# Nanobody mutations at a helical site on a DUF1828 domain-containing protein

The site on this DUF1828 domain-containing protein posed a problem of mixed chemistry. Its helices exposed aliphatic and aromatic side chains, bordered by arginines on one side and acidic residues on another. A nanobody had to cover the nonpolar surface while accommodating charges of both signs.

Target sequence: MSLFEKQINHYYNETGLERFNKLYSIEYVTNFEDNEGDGITYSQDVNRGTYSDDGNCIYLLSLETDNWVRVAERICNRYGCELDVDNEELVAKEDYILVQTMLAIYAWIEFKEG

Starting nanobody: QVQLQESGGGLVQAGGSLRLSCTTSGFTDNIILVSWFRQAPGEEREFVGATSAKEGNTGYADSVKGRFTISRDNAKNTFYLQMNSLKTEDTAVYYCAALVIFDRDDPELEKYWGQGTQVTVSS

Predicted starting complex, target first:
Amino acid sequence: MSLFEKQINHYYNETGLERFNKLYSIEYVTNFEDNEGDGITYSQDVNRGTYSDDGNCIYLLSLETDNWVRVAERICNRYGCELDVDNEELVAKEDYILVQTMLAIYAWIEFKEG
Amino acid sequence: QVQLQESGGGLVQAGGSLRLSCTTSGFTDNIILVSWFRQAPGEEREFVGATSAKEGNTGYADSVKGRFTISRDNAKNTFYLQMNSLKTEDTAVYYCAALVIFDRDDPELEKYWGQGTQVTVSS
């Protein structure tokens, strides 16, 4: 179950509980900040049930190092998260896996910059 | 090798406060993230909060937000969990964990756990 506050994305600007619950993704908001001071969010694909950083974490990592694929792979392997290199995003079956992986990547960026 | 030692647990009445400590030793300059978890009997381990080691970017699970605060004393290599307005459902063994990196450019990551400290909140 989600660790953080759930927000439901409106896709069709429609109303009604049944139709609303068939949205394409569910966005989750954490109370952590990324390296640019923006709130960290992640999403769940409603149909597949998998969680993703929507590429935001990977994008910030790629700005920090040209070696981002290797860095992301090492961290993902530690937590059981998947790196989708083609789509440049993190994907996980459980949100606790994704969140811990994202926190580890952001902490690495902070450590490298300090 | 990083070692973690929790302390400060005990028995406290509901509404009270308690401060837990997580003292770190070993490659402490390589700690990049410190997290607090808790586990009640028969339950899975639950995330409580975390702080980044360099900039102190800190966040909390919804169940403790506004009541718990993570802080650090660099001179003592110690992270604290200040727990206020305690409730009986906060009763658990509390663990600290540290994420450690041994190579900045080709990260080799290890996660270290303390032994845990018991917090019991009575009504």
């Amino acid at each position: 179950m989600s660790l953080f506050e759930k927000q439901i994305n409106h896709y069709y600007n429609e109303t009604g509980l049944e139709r609303f619950n068939k949205l394409y993704s569910i966005e989750y908001v954490t109370n952590f900040e990324d390296n640019e001071g923006d709130g960290i969010t992640y999403s769940q694909d409603v149909n597949r049930g998998t969680y993703s950083d929507d590429g935001n974490c990977i994008y910030l990592l790629s700005l920090e190092t040209d070696n981002w694929v290797r860095v992301a792979e090492r961290i993902c392997n530690r937590y059981g998260c998947e790196l989708d290199v083609d789509n440049e995003e993190l994907v996980a079956k459980e949100d606790y896996i994704l969140v811990q992986t994202m926190l580890a990547i952001y902490a690495w960026i902070e450590f490298k910059e300090g | 090798q990083v070692q973690l030692q929790e302390s400060g647990g005990g028995l406290v009445q509901a509404g009270g406060s308690l401060r837990l400590s997580c003292t770190t030793s070993g490659f402490t300059d390589n700690i990049i993230l410190v997290s607090w978890f808790r586990q009640a009997p028969g339950e899975e381990r639950e995330f409580v909060g975390a702080t980044s080691a360099k900039e102190g970017n800190t966040g909390y699970a919804d169940s403790v937000k506004g009541r718990f605060t993570i802080s650090r004393d660099n001179a003592k290599n110690t992270f604290y969990l200040q727990m206020n307005s305690l409730k009986t459902e906060d009763t658990a063994v509390y663990y600290c964990a540290a994420l450690v990196i041994f190579d900045r450019d080709d990260p080799e990551l290890e996660k270290y756990w303390g032994q845990g400290t018991q917090v019991t909140v009575s009504s």

All structures and changes in binding were computed, not measured in the lab. Residues were numbered sequentially along each chain rather than by an antibody convention. Each mutant was built on the current lead, the best design to that point, and compared with it.

## The CDR1 and CDR2 faces

When A50W/G59V was made in CDR2, the binder was predicted to bind the target worse. Binder A50 had rested against target F32, while G59 had only grazed target N31 and F32. The mutant could not be placed reliably. Tryptophan may have crowded that target loop, but the effects of the two mutations could not be separated, and neither was kept.

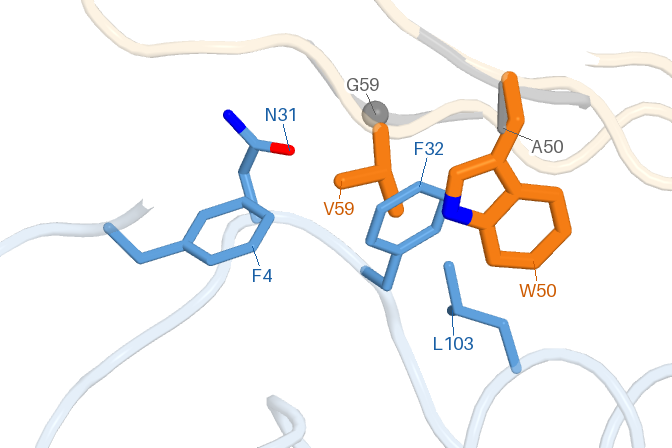
A50W/G59V is laid onto the earlier pose near target F4, N31, F32 and L103, with old side chains gray, new ones orange and target residues blue. Dashes in these pictures mark polar contacts in a single prediction; the discussion ignores those that don't recur across predictions.

Binding was evaluated for I32L in CDR1, which greatly helped predicted binding. The isoleucine had packed against target A107, W108 and F111, and leucine retained the two aromatic partners. Elsewhere, binder I101 lost target W108, and binder D105 lost a salt bridge to target K112. These losses did not explain the gain, although branching farther from the backbone may have suited the aromatic surface. This mutant became the current lead.

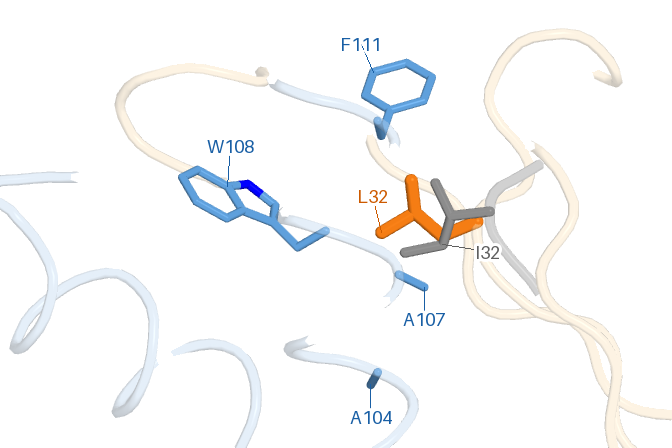
I32L is shown with target A104, A107, W108 and F111.

N57S in CDR2 left the nanobody a much weaker predicted binder. The asparagine had hydrogen-bonded to the backbone of target E33, and no dependable complex emerged with serine. Although also polar, serine was plausibly too short to reach the same partner. N57 was retained.

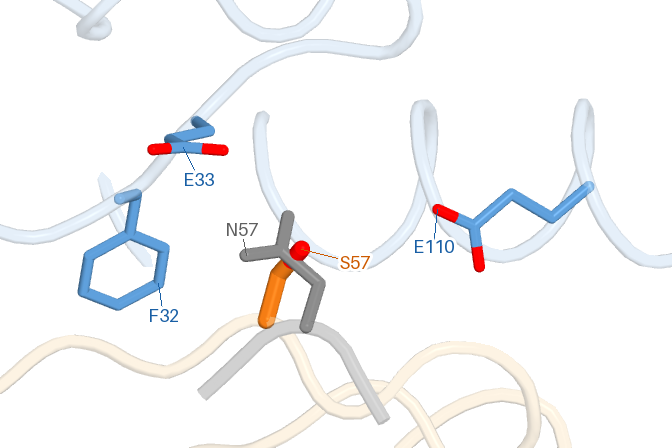
N57S is shown with target F32, E33 and E110.

When L32W was made, the binder was expected to bind far worse. Leucine had lain against target W108 and F111, whereas the tryptophan mutant had no well-defined placement. A rigid indole probably exceeded the space beside those rings, suggesting that shape mattered as well as hydrophobicity. The lead kept L32.

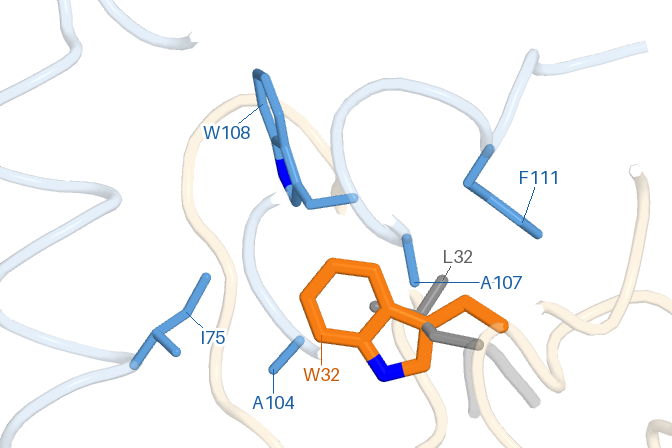
L32W is shown among target I75, A104, A107, W108 and F111.

## CDR3 and the arginine-bearing helix

Binding was computed for L99W in CDR3, which hurt it severely. The leucine had sat against target Y79 and A104, spanning two helices. The mutant's position on the target was uncertain, so its contacts could not be read, but a large ring may have held the two surfaces apart. It was not carried forward.

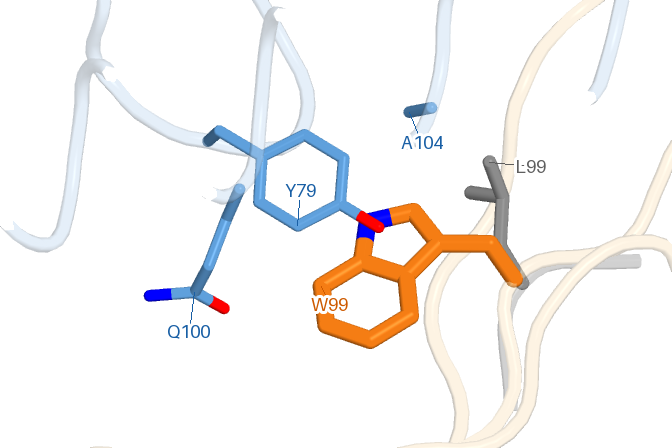
L99W is laid onto the earlier pose beside target Y79, Q100 and A104.

D106N in CDR3 left the nanobody a stronger predicted binder. Aspartate had formed salt bridges with target R70 and R74, while the neutral asparagine hydrogen-bonded to R70 through both side chain and backbone. Binder L32, K54 and L99 gained packing against target A107, F111 and R78, respectively, and binder S52 lost a hydrogen bond to target E110. Exposed salt bridges often repay little of their desolvation cost, and releasing these may have let the binder settle better. D106N joined I32L in the current lead.

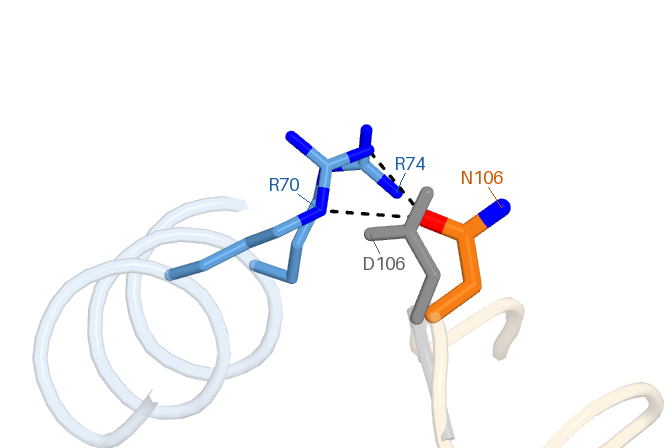
D106N is shown with target R70 and R74.

## CDR2 position 59 and the length of CDR3

When G59I/E110Y was made, the binder was predicted to bind far worse. Binder G59 had lain at the edge of target N31 and F32, and binder E110, in CDR3, had formed a salt bridge with target R78. No trustworthy arrangement was obtained for the mutant. Tyrosine could not preserve that charge pair, but the isoleucine might also have contributed. Both were dropped.

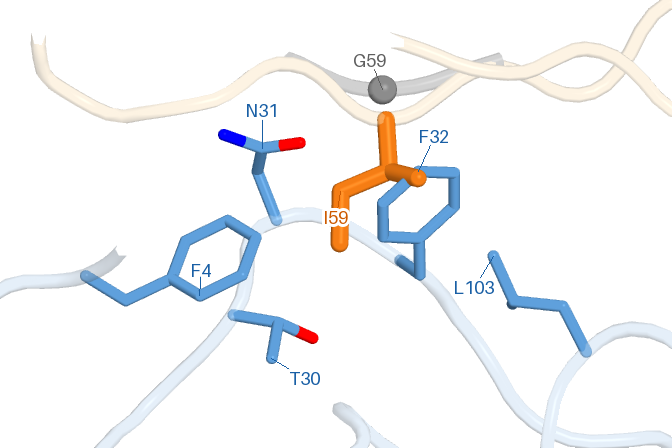
G59I is laid onto the earlier pose near target F4, T30, N31, F32 and L103.

Binding was evaluated for G59D/P107V, which sharply reduced predicted binding. In CDR3, P107 had packed against target R70, V71 and R74, with a backbone hydrogen bond to R74. The mutant docked differently: D59 lay away from target N31 and F32, touching target L23 and pairing with target R48 near the like-charged D45. Binder V107 had no consistent partner. With the whole binder displaced, this said little about valine's local fit, and the lead was unchanged.

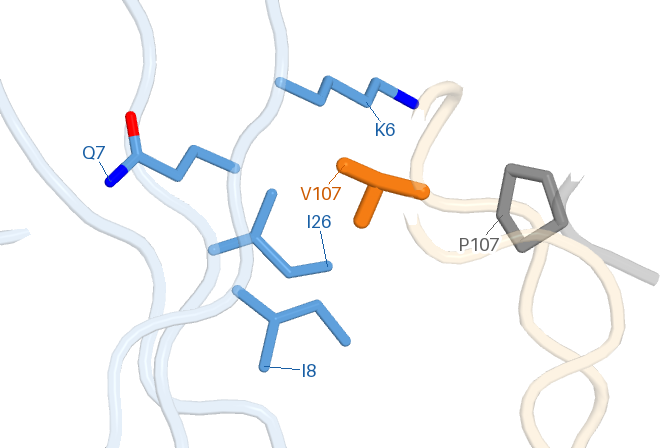
P107V is shown near target K6, Q7, I8 and I26, with the old binder laid onto the new pose.

R104T in CDR3 left a far weaker binder in the prediction. Arginine had formed a salt bridge with target E64, packed against target W108 and F111, and hydrogen-bonded to the target backbone at W108, I109 and F111. Threonine kept its own backbone bond to W108 and touched target F111 and K112, but lacked the side-chain bonds. New hydrogen bonds from CDR2 to target E110 did not compensate. Arginine's reach and multiple donors probably suited the free carbonyls at this helix end, and it stayed in the lead.

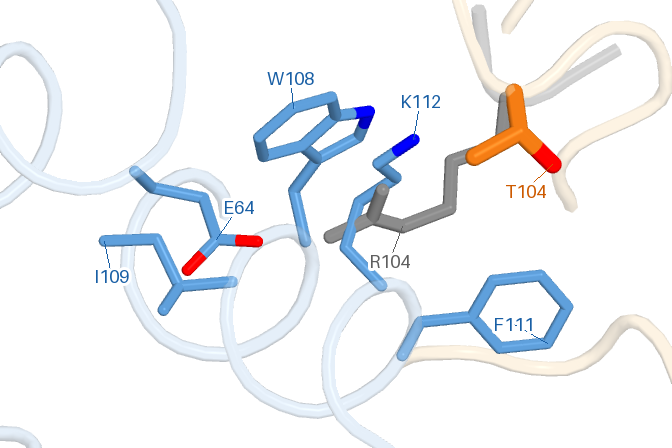
R104T is shown with target E64, W108, I109, F111 and K112.

When G59D was made alone, the binder was expected to bind far worse. Glycine's glancing contact with target N31 and F32 gave way to a different pose, with aspartate against target N21 and L23, salt-bridged to R48 and close to D45. G59D was therefore sufficient to move the binder, perhaps because a carboxylate was poorly accommodated near target F32. It was discarded.

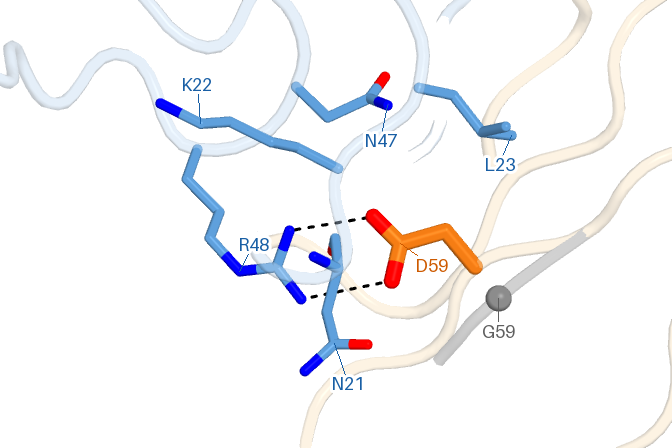
G59D is shown near target N21, K22, L23, N47 and R48, with the old binder laid onto the new pose.

Binding was modelled for L109Y in CDR3, which hurt it greatly. Leucine had packed against target I75. Tyrosine kept that contact and the backbone hydrogen bond to target R78, and also reached target R74 and W108. However, framework F47 and Y60 lost their contacts with target L3 and N31, and binder D62 and D105 approached the like charges of target D95 and E113. The larger ring may have gained local contact at the expense of the overall fit. L109 was kept.

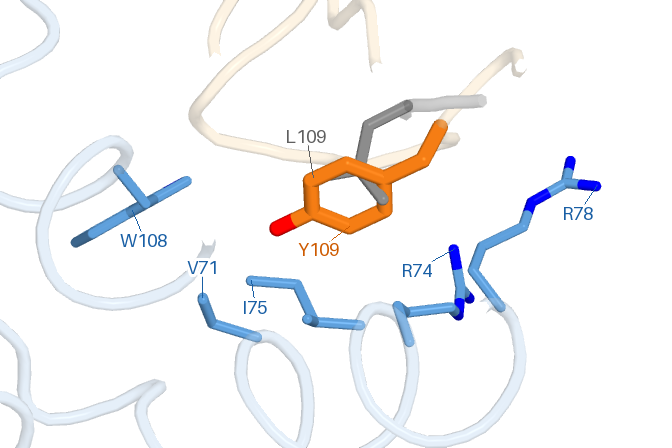
L109Y is shown with target V71, R74, I75, R78 and W108.

F102Y/P107V, both in CDR3, left the nanobody a stronger predicted binder. Position 102 had no persistent target contact with either ring, and V107 reproduced proline's packing against target R70, V71 and R74 and its backbone bond to R74. Binder L33 exchanged target A104 for Y79 and Q100, while binder K54 moved its packing from target F111 to E110. The local contacts did not explain the gain, and neither mutation could be credited alone. Both entered the current lead.

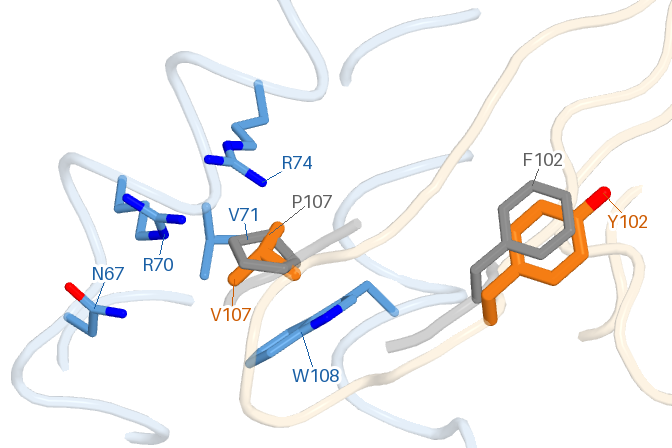
F102Y/P107V is shown with target N67, R70, V71, R74 and W108.

When L99V was made, the binder was predicted to bind far worse. Leucine had reached both target R78 and Y79, but valine reached only Y79. Binder N30 also lost target F111, and binder K54 lost its salt bridge to target E110, although some contacts formed elsewhere. Together with L99W, this suggested a space fitted to leucine, with valine too short and tryptophan too bulky. The lead retained L99.

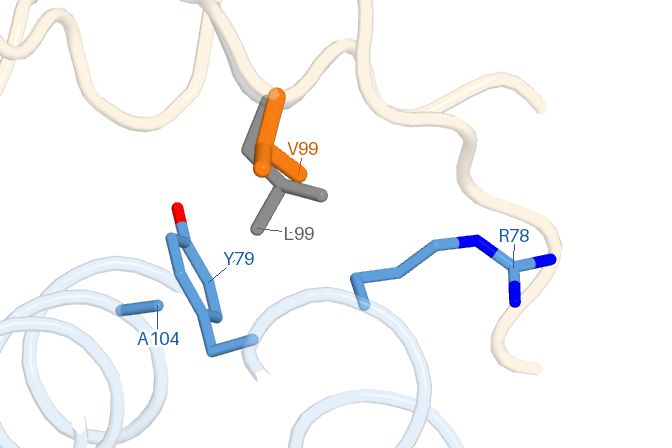
L99V is shown with target R78, Y79 and A104.

## The margins of CDR1 and CDR2

Binding was evaluated for D29L in CDR1, which neither helped nor hurt predicted binding appreciably. Aspartate had only brushed target F111, and leucine found no lasting partner. The position probably lay too far out for added hydrophobic surface to be buried, and the mutation was not adopted.

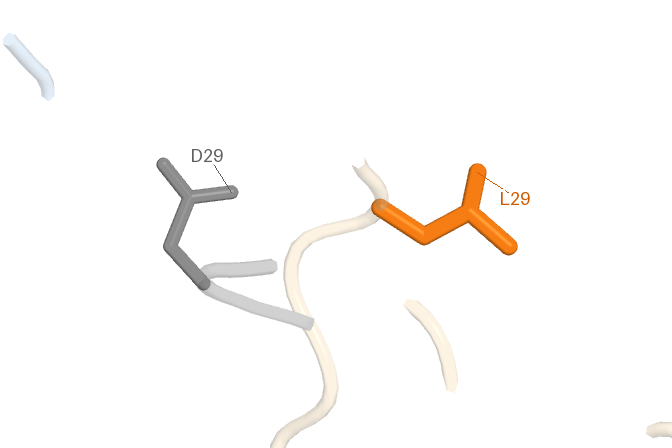
D29L is shown with the old binder laid onto the new pose and no target residue close enough to draw.

G59L left the nanobody about as good a predicted binder as the current lead. Where glycine had scarcely met target N31 and F32, leucine packed against target F4, Y96 and V99. Meanwhile, binder K54 lost its packing and salt bridge with target E110, and binder N57 lost its bond to the backbone of target E33. Position 59 could thus hold a larger nonpolar side chain, but gains and losses apparently cancelled. The lead kept glycine.

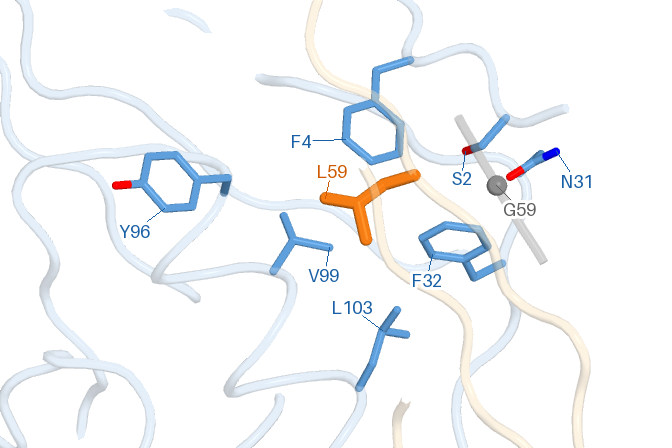
G59L is shown among target F4, N31, F32, Y96, V99 and L103.

When G59D was made on this later lead, the binder was again expected to bind far worse. The pose changed, taking position 59 away from target N31 and F32 to pack against target L23 and pair with R48, near D45. Since the similarly shaped leucine had been tolerated, charge was a likelier cause than size. The mutation was set aside.

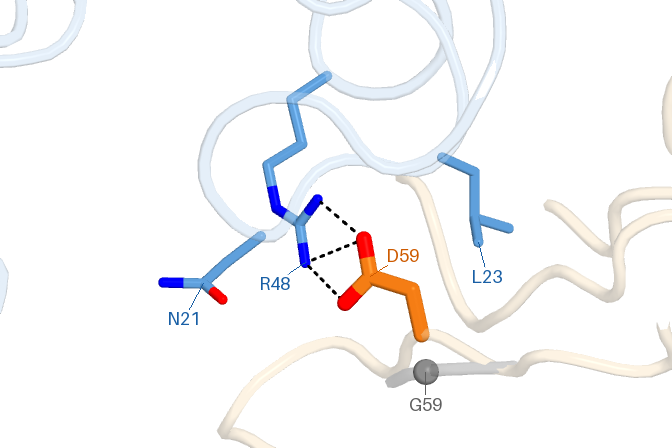
G59D is shown near target N21, L23 and R48, with the old binder laid onto the new pose.

## The target's C-terminal aromatic patch

Binding was computed for L32S/R104M, which hurt it. Binder S32 kept leucine's contacts with target A107 and F111 but lost W108. Binder M104 packed against target W108, F111 and K112 without any of arginine's hydrogen bonds. The binder shifted, and its L33 moved off target Y79 and Q100. Either reduced nonpolar coverage or the missing bonds could have been responsible, and neither mutation was kept.

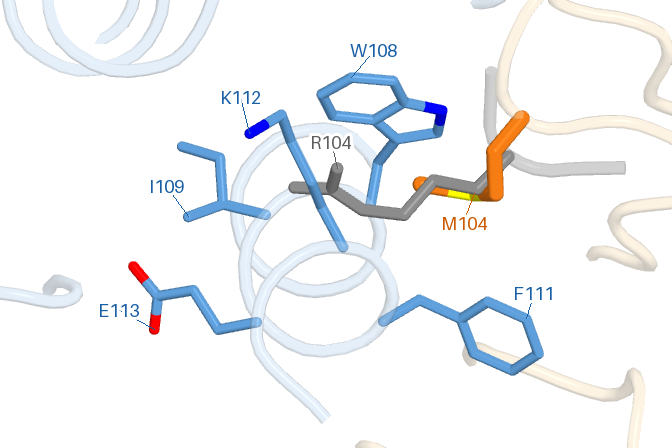
R104M is shown with target W108, I109, F111, K112 and E113.

R104I/K111P in CDR3 left the nanobody a weaker predicted binder. Isoleucine preserved the aromatic packing and its own backbone bond to target W108, but not arginine's side-chain bonds. Binder K111 had hydrogen-bonded to the backbone of target R78 and packed against R78 and Y79, whereas proline only touched R78. The pose shifted here too. Both mutations removed hydrogen-bond donors, so either may have contributed, and the lead stood.

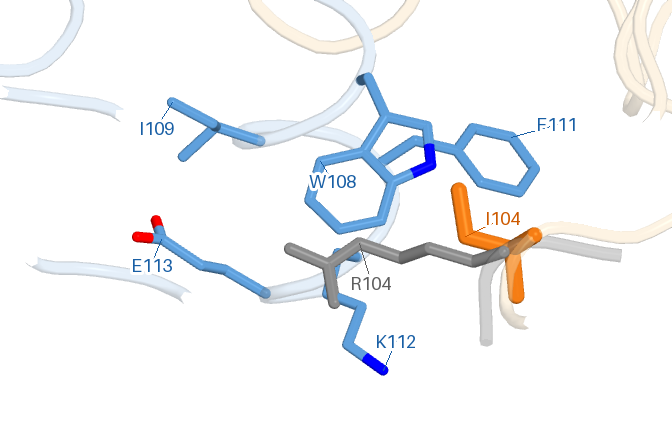
R104I is shown with target W108, I109, F111, K112 and E113.

## The interface as a whole

The best design carried I32L/F102Y/D106N/P107V. It was predicted to bind far better than the starting nanobody, and its interface was modelled with confidence.

Final nanobody: QVQLQESGGGLVQAGGSLRLSCTTSGFTDNILLVSWFRQAPGEEREFVGATSAKEGNTGYADSVKGRFTISRDNAKNTFYLQMNSLKTEDTAVYYCAALVIYDRDNVELEKYWGQGTQVTVSS

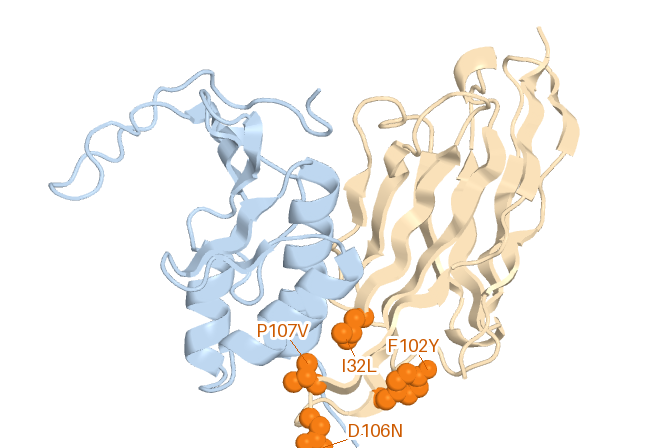
The final complex is shown with the target pale blue, the binder pale orange and the side chains that differ from the start as orange spheres.

The predictions favored medium-sized aliphatic side chains over the target's helices: binder L32 against target A107, W108 and F111, binder L99 against target R78 and Y79, and binder L109 against target I75 and R78. The aromatic replacement tried at each was strongly disfavored, and leucine also far outranked the β-branched isoleucine at 32 and valine at 99. Valine at binder position 107, accompanied by Y102, was favored beside target R70, V71 and R74.

Around that core, the predictions favored polar side chains able to reach the target's backbone, notably binder R104 at target W108, I109 and F111, and binder N57 at target E33. Binder E110 and K111 engaged target R78, although neither was mutated alone. Opposite charge was not always preferred, since neutral asparagine at binder position 106 outranked aspartate beside the target's arginines. Leucine at binder position 29 or 59 made little predicted difference. The changes to avoid were aromatic bulk in place of the core leucines, shorter side chains at binder positions 57, 99 and 104, and a negative charge at 59.